Side-chain preferences of a minibinder against RaiA

The binder covers a strongly basic surface of RaiA, the ribosome-associated translation inhibitor, here from Actinomycetota. Two target helices and their adjoining loops present arginines, lysines and histidines, and the C-terminal tail runs alongside. The binder is a 69-residue miniprotein with three helices. Every structure and outcome below comes from computational prediction, and none has been measured in the lab.

Target: MQLQVKGKNLEVNDSIRSYVERKLQKLDRRVHELTRVEIELTVEKNPSIAESQVAEATVHLKGRTLRARETARDMKAAIDELADKLVRQVRDIHDKRVDGRKHFDEPELENPVEAEITES

Starting binder: SMTLDELRNKLFELAYENPEYEGAAFYLYNKFADKIDDAEDKGSGALEAIKEKAAAMFYYFIQEIEANQ

Structure prediction before any mutation:
């Protein structure tokens, strides 16, 4: 994925950027390497808001844009929740595209060892 | 010899160029991505075998798409 991380009322340093990259590893596995993913990290200035740390994402899939938003008291927690939500959304989108298409039958490879993978 | 990541990217490219294969490509892809995630979360000793099977299945499906172009 092509990951862009920006801040609003927050300086995005290398530590935060690396944390986002690490937490989005499962998402990266599920998209094309050229898929644009935009993350915006925000700190709410209103002191009456307890969950002031906001993580928002835009994921540009083929023919569709996904958006997600999570809040928490801690930015790493907001990023964790956002990452889990994005993985679920992408998985669900891919699942909905399965029906009504050509089917792919797994070839029976002439190697008995490969039959064991299905039981793991 | 392509890596699993390279085969994944190639499969996505071909699926986008060949809409009739898109559903089958996403089925195959979700199946193995789910298995890899589960194996990693459990610390399973089968992780490398699952990755190797995923690469073989992606390669085979890529060959099927290209043969029908």
């Amino acid at each position: 994925m092509q990951l862009q991380v920006k801040g609003k009322n927050l300086e995005v340093n290398d530590s935060i950027r690396s944390y986002v990259e690490r937490k989005l590893q499962k998402l990266d596995r599920r998209v094309h390497e050229l898929t644009r993913v935009e993350i915006e990290l925000t700190v709410e200035k209103n002191p009456s808001i307890a969950e002031s740390q906001v993580a928002e994402a835009t994921v540009h899939l083929k023919g569709r844009t996904l958006r997600a938003r999570e809040t928490a008291r801690d930015m790493k927690a907001a990023i964790d929740e956002l990452a889990d939500k994005l993985v679920r959304q992408v998985r669900d989108i891919h699942d909905k595209r399965v029906d009504g298409r050509k089917h792919f039958d797994e070839p029976e490879l002439e190697n008995p060892v490969e039959a064991e993978i299905t039981e793991s | 010899s392509m890596t699993l990541d390279e085969l994944r990217n190639k499969l996505f490219e071909l699926a986008y160029e060949n809409p009739e294969y898109e559903g089958a490509a996403f089925y195959l892809y979700n199946k193995f991505a789910d298995k890899i995630d589960d194996a990693e979360d459990k610390g399973s000793g089968a992780l490398e075998a699952i990755k190797e099977k995923a690469a073989a299945m992606f390669y085979y499906f890529i060959q099927e798409i290209e043969a029908n172009q």

At the start, binder helix 1 lies along the target loop from Val31 to Glu33, with binder Phe12 set among target Arg30, Val31, His32 and His94. Helix 2 puts Phe26 against target His94 and Arg97, and turns a row of acidic side chains toward target Lys26, Arg29, Arg30 and Arg91. Each mutant is made from the running best and compared with it, beginning with this design.

1. Tyr16Phe removes the hydroxyl from a helix 1 tyrosine that rests against target Lys62. The mutation is predicted to leave the stability of the complex about the same, so it is not kept. Phenylalanine meets the same lysine, which suggests that the ring is enough for this contact.

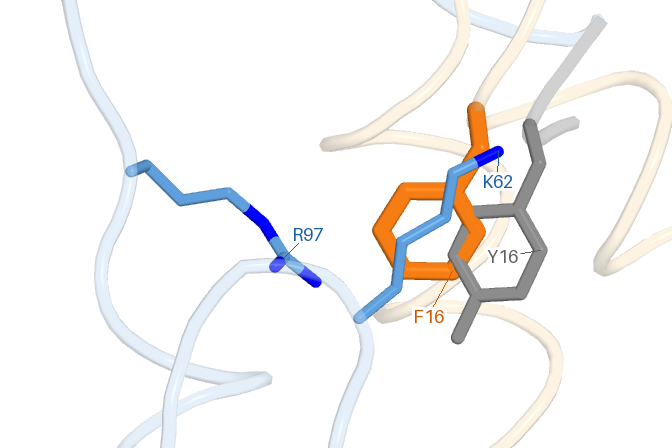
Binder Tyr16Phe near target Lys62 and Arg97, with the old side chain in gray, the new one in orange and target residues in blue. In every panel, a dashed line is a polar contact in that particular model; only those that persist from model to model count as bonds in the text.

2. Arg8Met + Lys35Thr replaces a helix 1 arginine that hydrogen-bonds to the backbone of target Val31, along with a helix 2 lysine that has no lasting partner. The pair is expected to neither help nor hurt. Met8 lies against target Arg29, Thr35 grazes target Leu109, and the binder shifts position. New nonpolar contact may offset the lost hydrogen bond, though the two mutations cannot be judged separately.

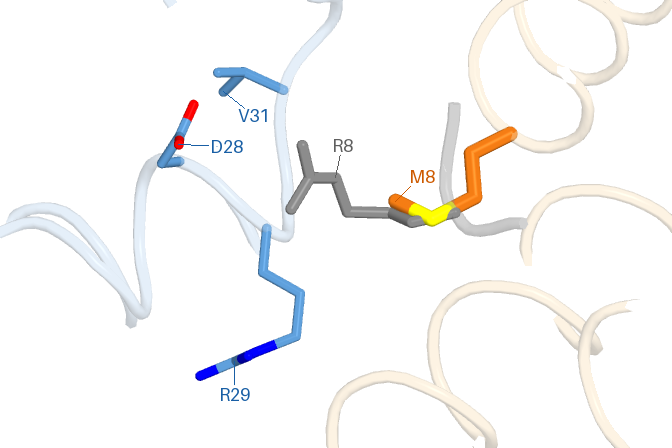
Arg8Met beside target Asp28, Arg29 and Val31.

3. Asn30Trp + Asp37Ala alters two polar sites on helix 2. Asn30 hydrogen-bonds to target His94, Asp95 and the Arg91 backbone, while Asp37 touches target Lys26 and forms salt bridges with Arg29 and Arg30. This mutant is predicted to destabilize the complex and is dropped. The binder can no longer be placed reliably, so its new contacts are unknown. Crowding by the tryptophan, loss of the acid, or both could be responsible.

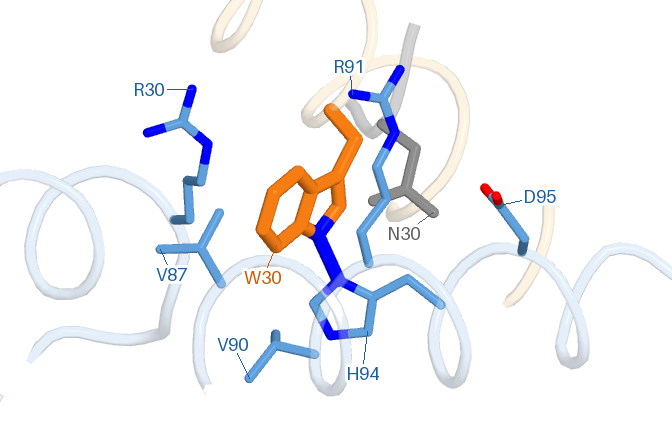
Asn30Trp among target residues including Arg30, Arg91, His94 and Asp95.

4. Tyr60Val shrinks a helix 3 residue that has no consistent contact with the target. Predicted stability is essentially unchanged. Valine sits against Phe104 and Pro107 in the target's tail, a reasonable nonpolar match that apparently adds little.

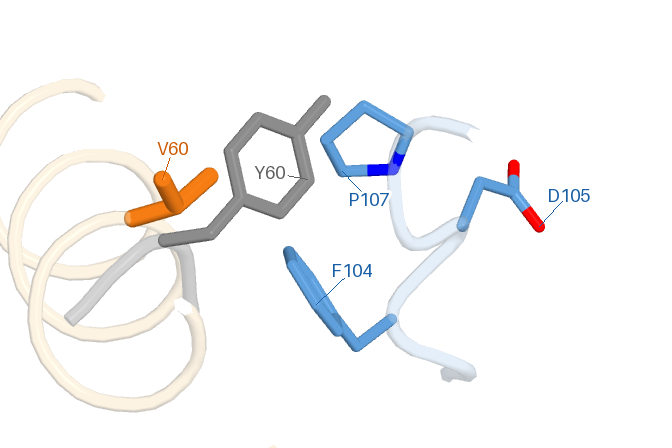
Tyr60Val with target Phe104, Asp105 and Pro107.

5. Pro19Ala replaces the proline at the start of helix 2, which brushes target Arg101. No real effect is expected. Alanine loses that light contact, so it probably contributes little.

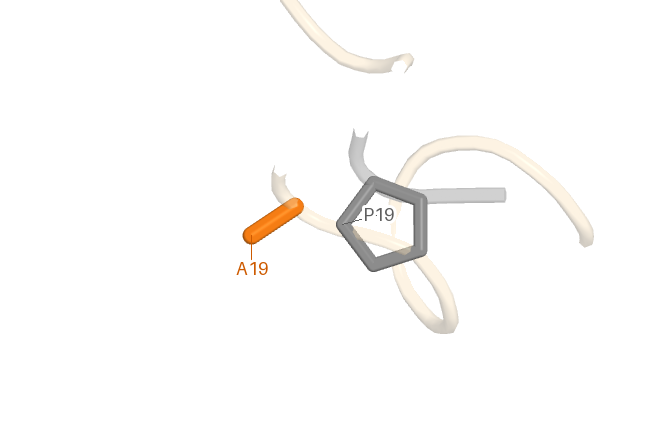
Pro19Ala, with no target residue near enough to be drawn.

6. Asp37Trp puts a large aromatic in place of the helix 2 acid that touches target Lys26 and pairs with Arg29 and Arg30. It is expected to hurt, and the starting design remains the running best. The prediction gives no dependable arrangement of the two chains. Both mutants lacking Asp37 fare worse, which suggests that its negative charge matters beside these arginines, although the bulk of tryptophan may add to the damage.

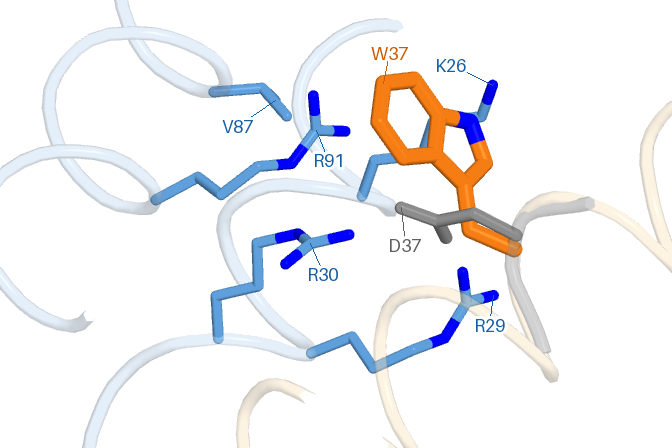
Asp37Trp laid onto the earlier design's pose, near target Lys26, Arg29, Arg30 and Arg91.

7. Ala49Glu adds a charge to helix 3, at a position with no regular target partner. The prediction is neutral. Glutamate finds no partner either, and elsewhere binder Tyr29 loses its hydrogen bond to the backbone of target Arg30. An unpaired acid seems to offer little, even against a basic target.

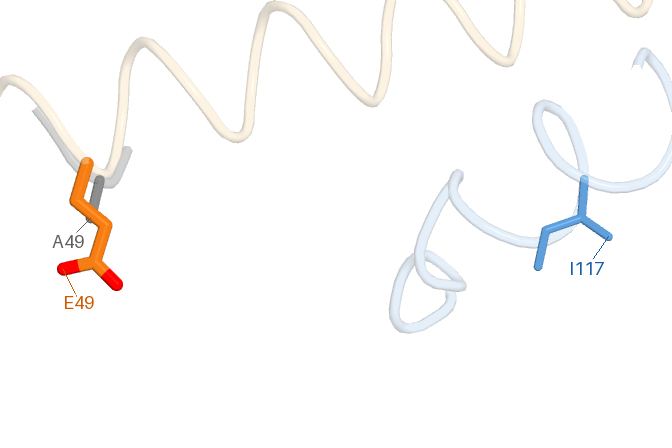
Ala49Glu and target Ile117.

8. Tyr60Trp enlarges the helix 3 tyrosine, which has no firm hold on the target. The complex is predicted to be about as stable as before. Tryptophan reaches target Phe104, but as with valine, touching the tail from here brings no evident gain.

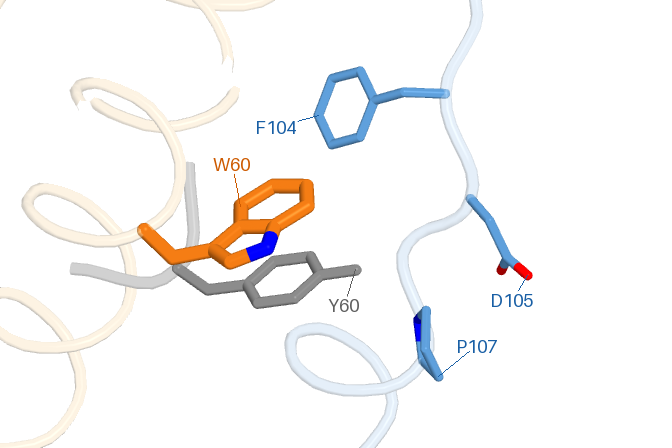
Tyr60Trp alongside target Phe104, Asp105 and Pro107.

9. Tyr21Asp exchanges an aromatic early in helix 2, with no persistent target contact, for a small acid. This is expected to make little difference. Aspartate also stays unengaged, which probably explains why so large a chemical change is tolerated.

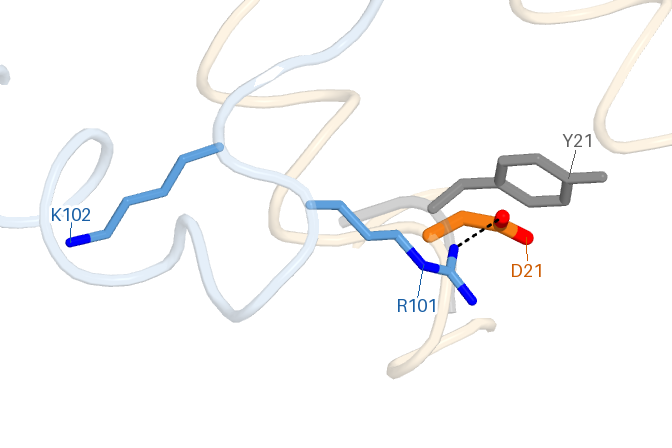
Tyr21Asp near target Arg101 and Lys102.

10. Phe26Tyr + Tyr60Leu adds a hydroxyl to the helix 2 ring lying on target His94 and Arg97, and makes the unengaged helix 3 tyrosine aliphatic. Together they leave predicted stability about level. Tyr26 keeps both ring contacts, and Leu60 only skims target Phe104 and Pro107, so the interface appears largely preserved.

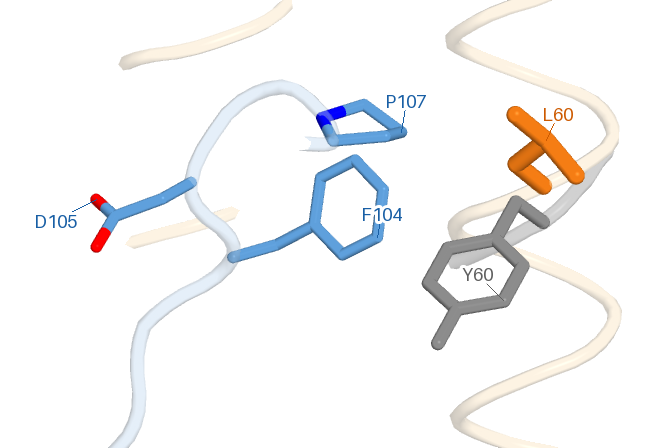
Tyr60Leu with target Phe104, Asp105 and Pro107.

11. Asp41Thr removes the acid near the end of helix 2 that forms a salt bridge with target Lys26. It is expected to neither help nor hurt, so the starting design still stands. Threonine gives up the bridge, while binder Asn30 gains contact with target Arg91. This outlying charge pair looks more dispensable than those made by Asp37.

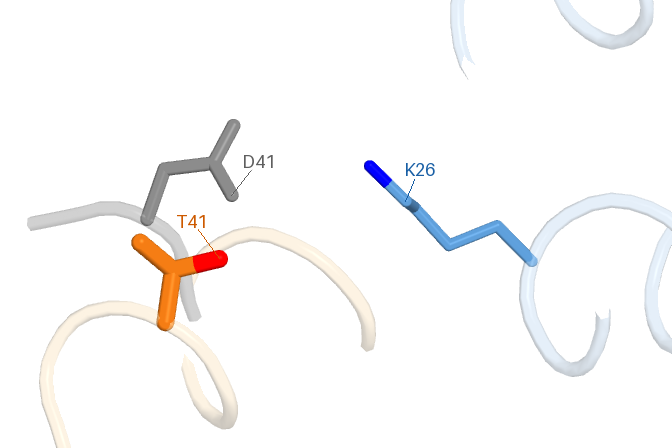
Asp41Thr beside target Lys26.

12. Phe61Leu trims a helix 3 aromatic that makes no sustained contact with the target. The mutation is predicted to stabilize the complex greatly, and this mutant becomes the running best. Leu61 settles against target Phe104. Farther away, binder Arg8 gains a hydrogen bond to the backbone of target Arg29, and binder Ala33 meets the same residue. Binder Tyr29 loses its hold on target Arg29 and Arg30. The smaller, branched leucine may fit the tail better, but the gain could also come from this wider adjustment.

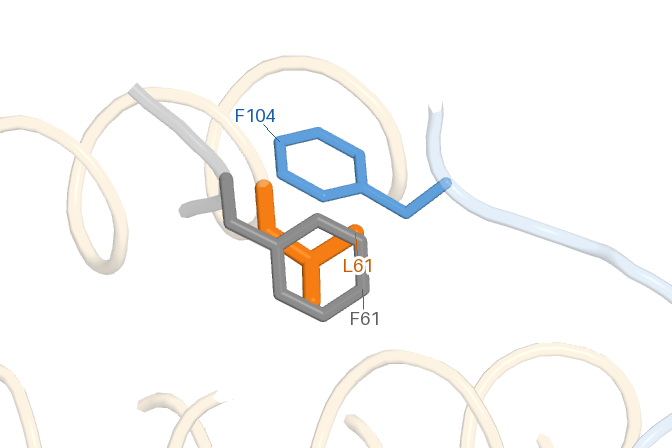
Phe61Leu and target Phe104.

13. Asn9Gln + Phe26Tyr lengthens the helix 1 amide that touches target Glu33 and hydrogen-bonds to its backbone, and adds a hydroxyl to the ring on target His94 and Arg97. The combination is expected to hurt badly and is discarded. Both residues keep their contacts, and Tyr26 even adds a hydrogen bond to target Arg97, but binder Glu13 loses its bond to target His32. Tyr26 is tolerated in mutant 10, so the longer glutamine may be disturbing helix 1. The backgrounds differ, however, and neither mutation is tested alone.

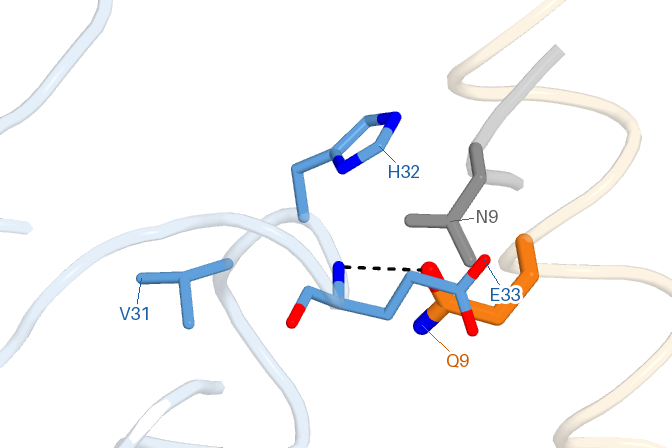
Asn9Gln next to target Val31, His32 and Glu33.

14. Tyr29Ile changes a helix 2 tyrosine that, in the running best, no longer holds on to the target. A large stabilization is predicted, and Ile29 is carried forward with Leu61. Isoleucine lightly touches target Arg29 and Arg30. Binder Asn30 trades its hydrogen bond to the target Arg91 backbone for one to His94, and the contacts that binder Arg8 and Ala33 gain in mutant 12 disappear. These small changes do not explain so large an effect, though a compact side chain may let helix 2 seat more comfortably.

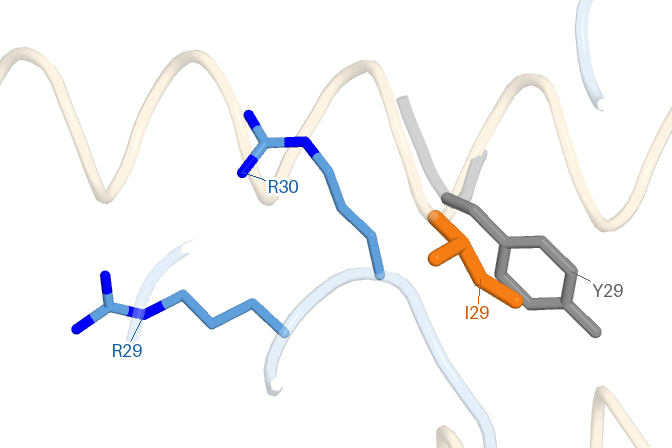
Tyr29Ile with target Arg29 and Arg30.

15. Leu28Ile moves the branch point of a helix 2 side chain that leans on target Phe104. Little change in stability is predicted, and leucine stays. Isoleucine keeps that contact and also reaches target Glu106, so either isomer seems to serve.

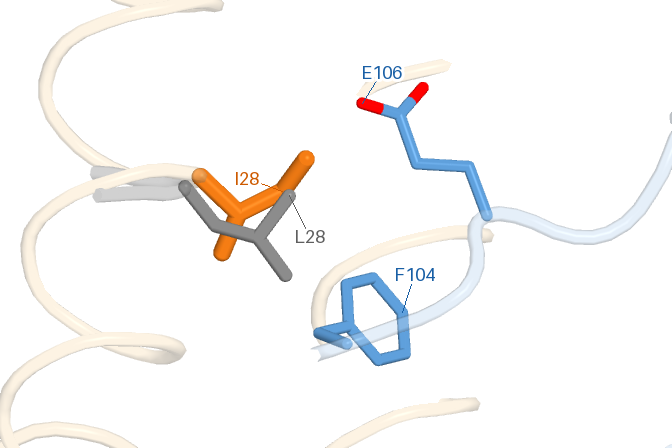
Leu28Ile near target Phe104 and Glu106.

16. Arg8Tyr replaces the helix 1 arginine that lies along target Arg29 and hydrogen-bonds to the Val31 backbone. It is predicted to destabilize the complex severely, so arginine is retained. Yet tyrosine hydrogen-bonds to the backbone of target Arg29, Arg30 and Val31, and rests against Arg29 and Val31, so the contacts do not account for the loss. Since the earlier mutant carrying uncharged Met8 is neutral, a rigid ring is a more plausible problem than the missing charge.

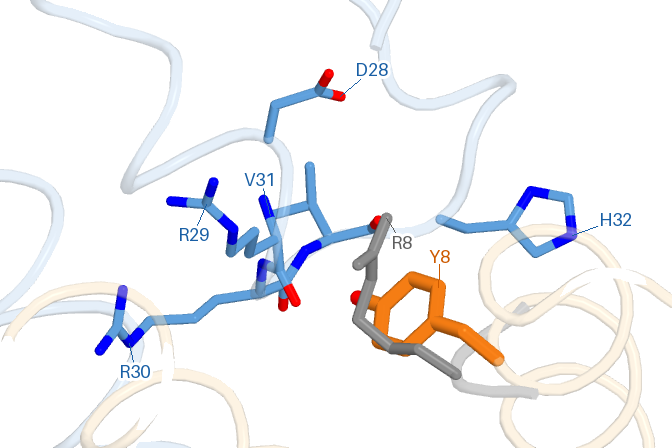
Arg8Tyr along the target stretch from Asp28 to His32.

17. Tyr21Ile puts a branched aliphatic in place of the helix 2 tyrosine, which now just reaches target Lys102. The expected effect is negligible, and the running best is unchanged. Isoleucine makes no lasting contact, while binder Asn9 and Tyr16 both come against target His32. Taken with the aspartate mutant, this suggests a permissive position.

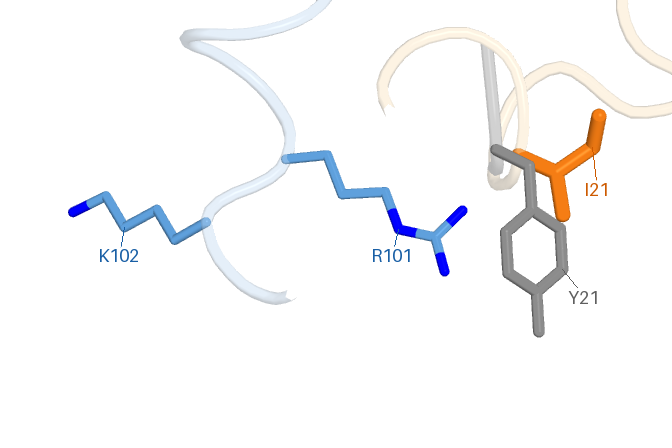
Tyr21Ile beside target Arg101 and Lys102.

18. Asn30Asp + Phe32Arg introduces two opposite charges on helix 2. Asn30 sits against target Arg91 and His94 and hydrogen-bonds to the latter, while Phe32 has no regular partner. The pair is expected to help, and both mutations join the running best. Asp30 keeps the asparagine's contacts and adds a salt bridge to target Arg91, Arg32 forms one with target Glu106, and binder Ala33 regains target Arg29. Matching each charge to a nearby opposite one is the likely benefit, but the credit cannot be divided between them.

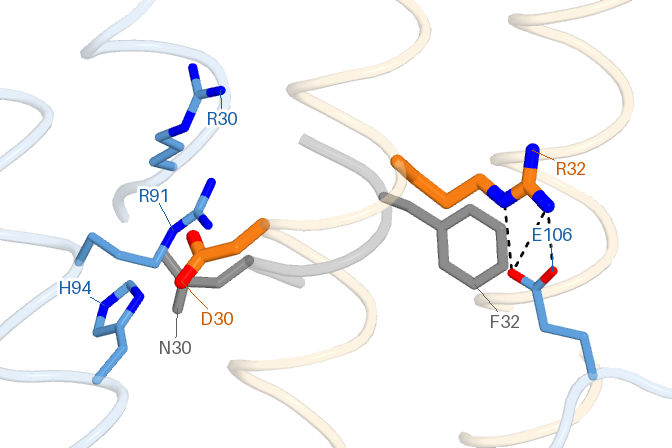
Asn30Asp + Phe32Arg with target Arg30, Arg91, His94 and Glu106.

19. Asp41Glu lengthens the helix 2 acid that pairs with target Lys26. Predicted stability stays about where it is, and aspartate is kept. Glutamate does not maintain the salt bridge despite having the same charge. As with threonine, losing it seems to cost little.

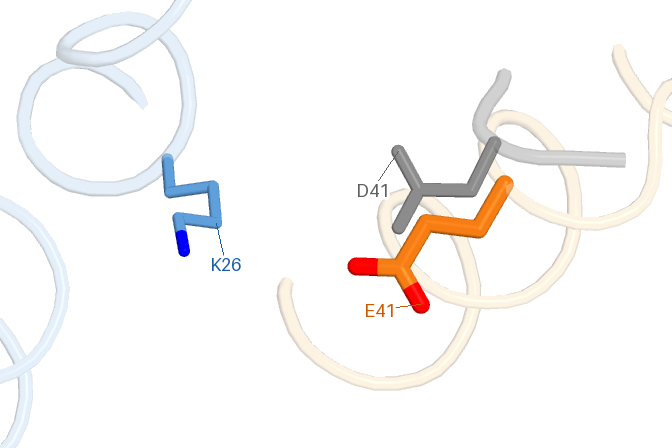
Asp41Glu and target Lys26.

The best design overall is mutant 18, which carries Tyr29Ile + Asn30Asp + Phe32Arg + Phe61Leu. Its complex is predicted to be far more stable than that of the starting design, and its interface is modelled with confidence.

Final binder: SMTLDELRNKLFELAYENPEYEGAAFYLIDKRADKIDDAEDKGSGALEAIKEKAAAMFYYLIQEIEANQ

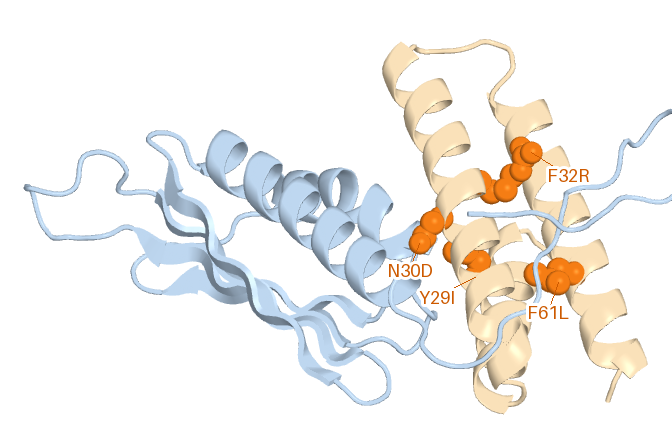
The whole final complex, with the target in pale blue, the binder in pale orange and the side chains that differ from the start as orange spheres.

Against this target, the predictions favor an acidic face on binder helix 2, placed directly opposite the basic side chains. Binder Asp30, Asp34, Asp37 and Glu40 engage the cluster of target Arg29, Arg30 and Arg91, and binder Glu22 pairs with target Arg97. Positive charge has a place at binder positions 31 and 32, facing target Glu106. The rings of binder Phe12 and Phe26 both lie against target His94, while binder Arg8, Asn9 and Glu13 hydrogen-bond to the target loop from Val31 to Glu33. Several of these residues, including Phe12 and Asp34, are never varied, so their importance is inferred from the structure alone.

The largest predicted gains come from medium-sized aliphatic residues replacing aromatics: leucine at binder position 61, against target Phe104, and isoleucine at position 29, against target Arg30. Binder positions 16, 19, 21, 28, 41, 49 and 60 tolerate the substitutions tried without benefiting. The predictions disfavor tryptophan in place of Asp37, tyrosine at position 8, and the combinations Asn30Trp + Asp37Ala and Asn9Gln + Phe26Tyr. On this surface they appear to favor good fit and well-placed charge over simply adding contacts.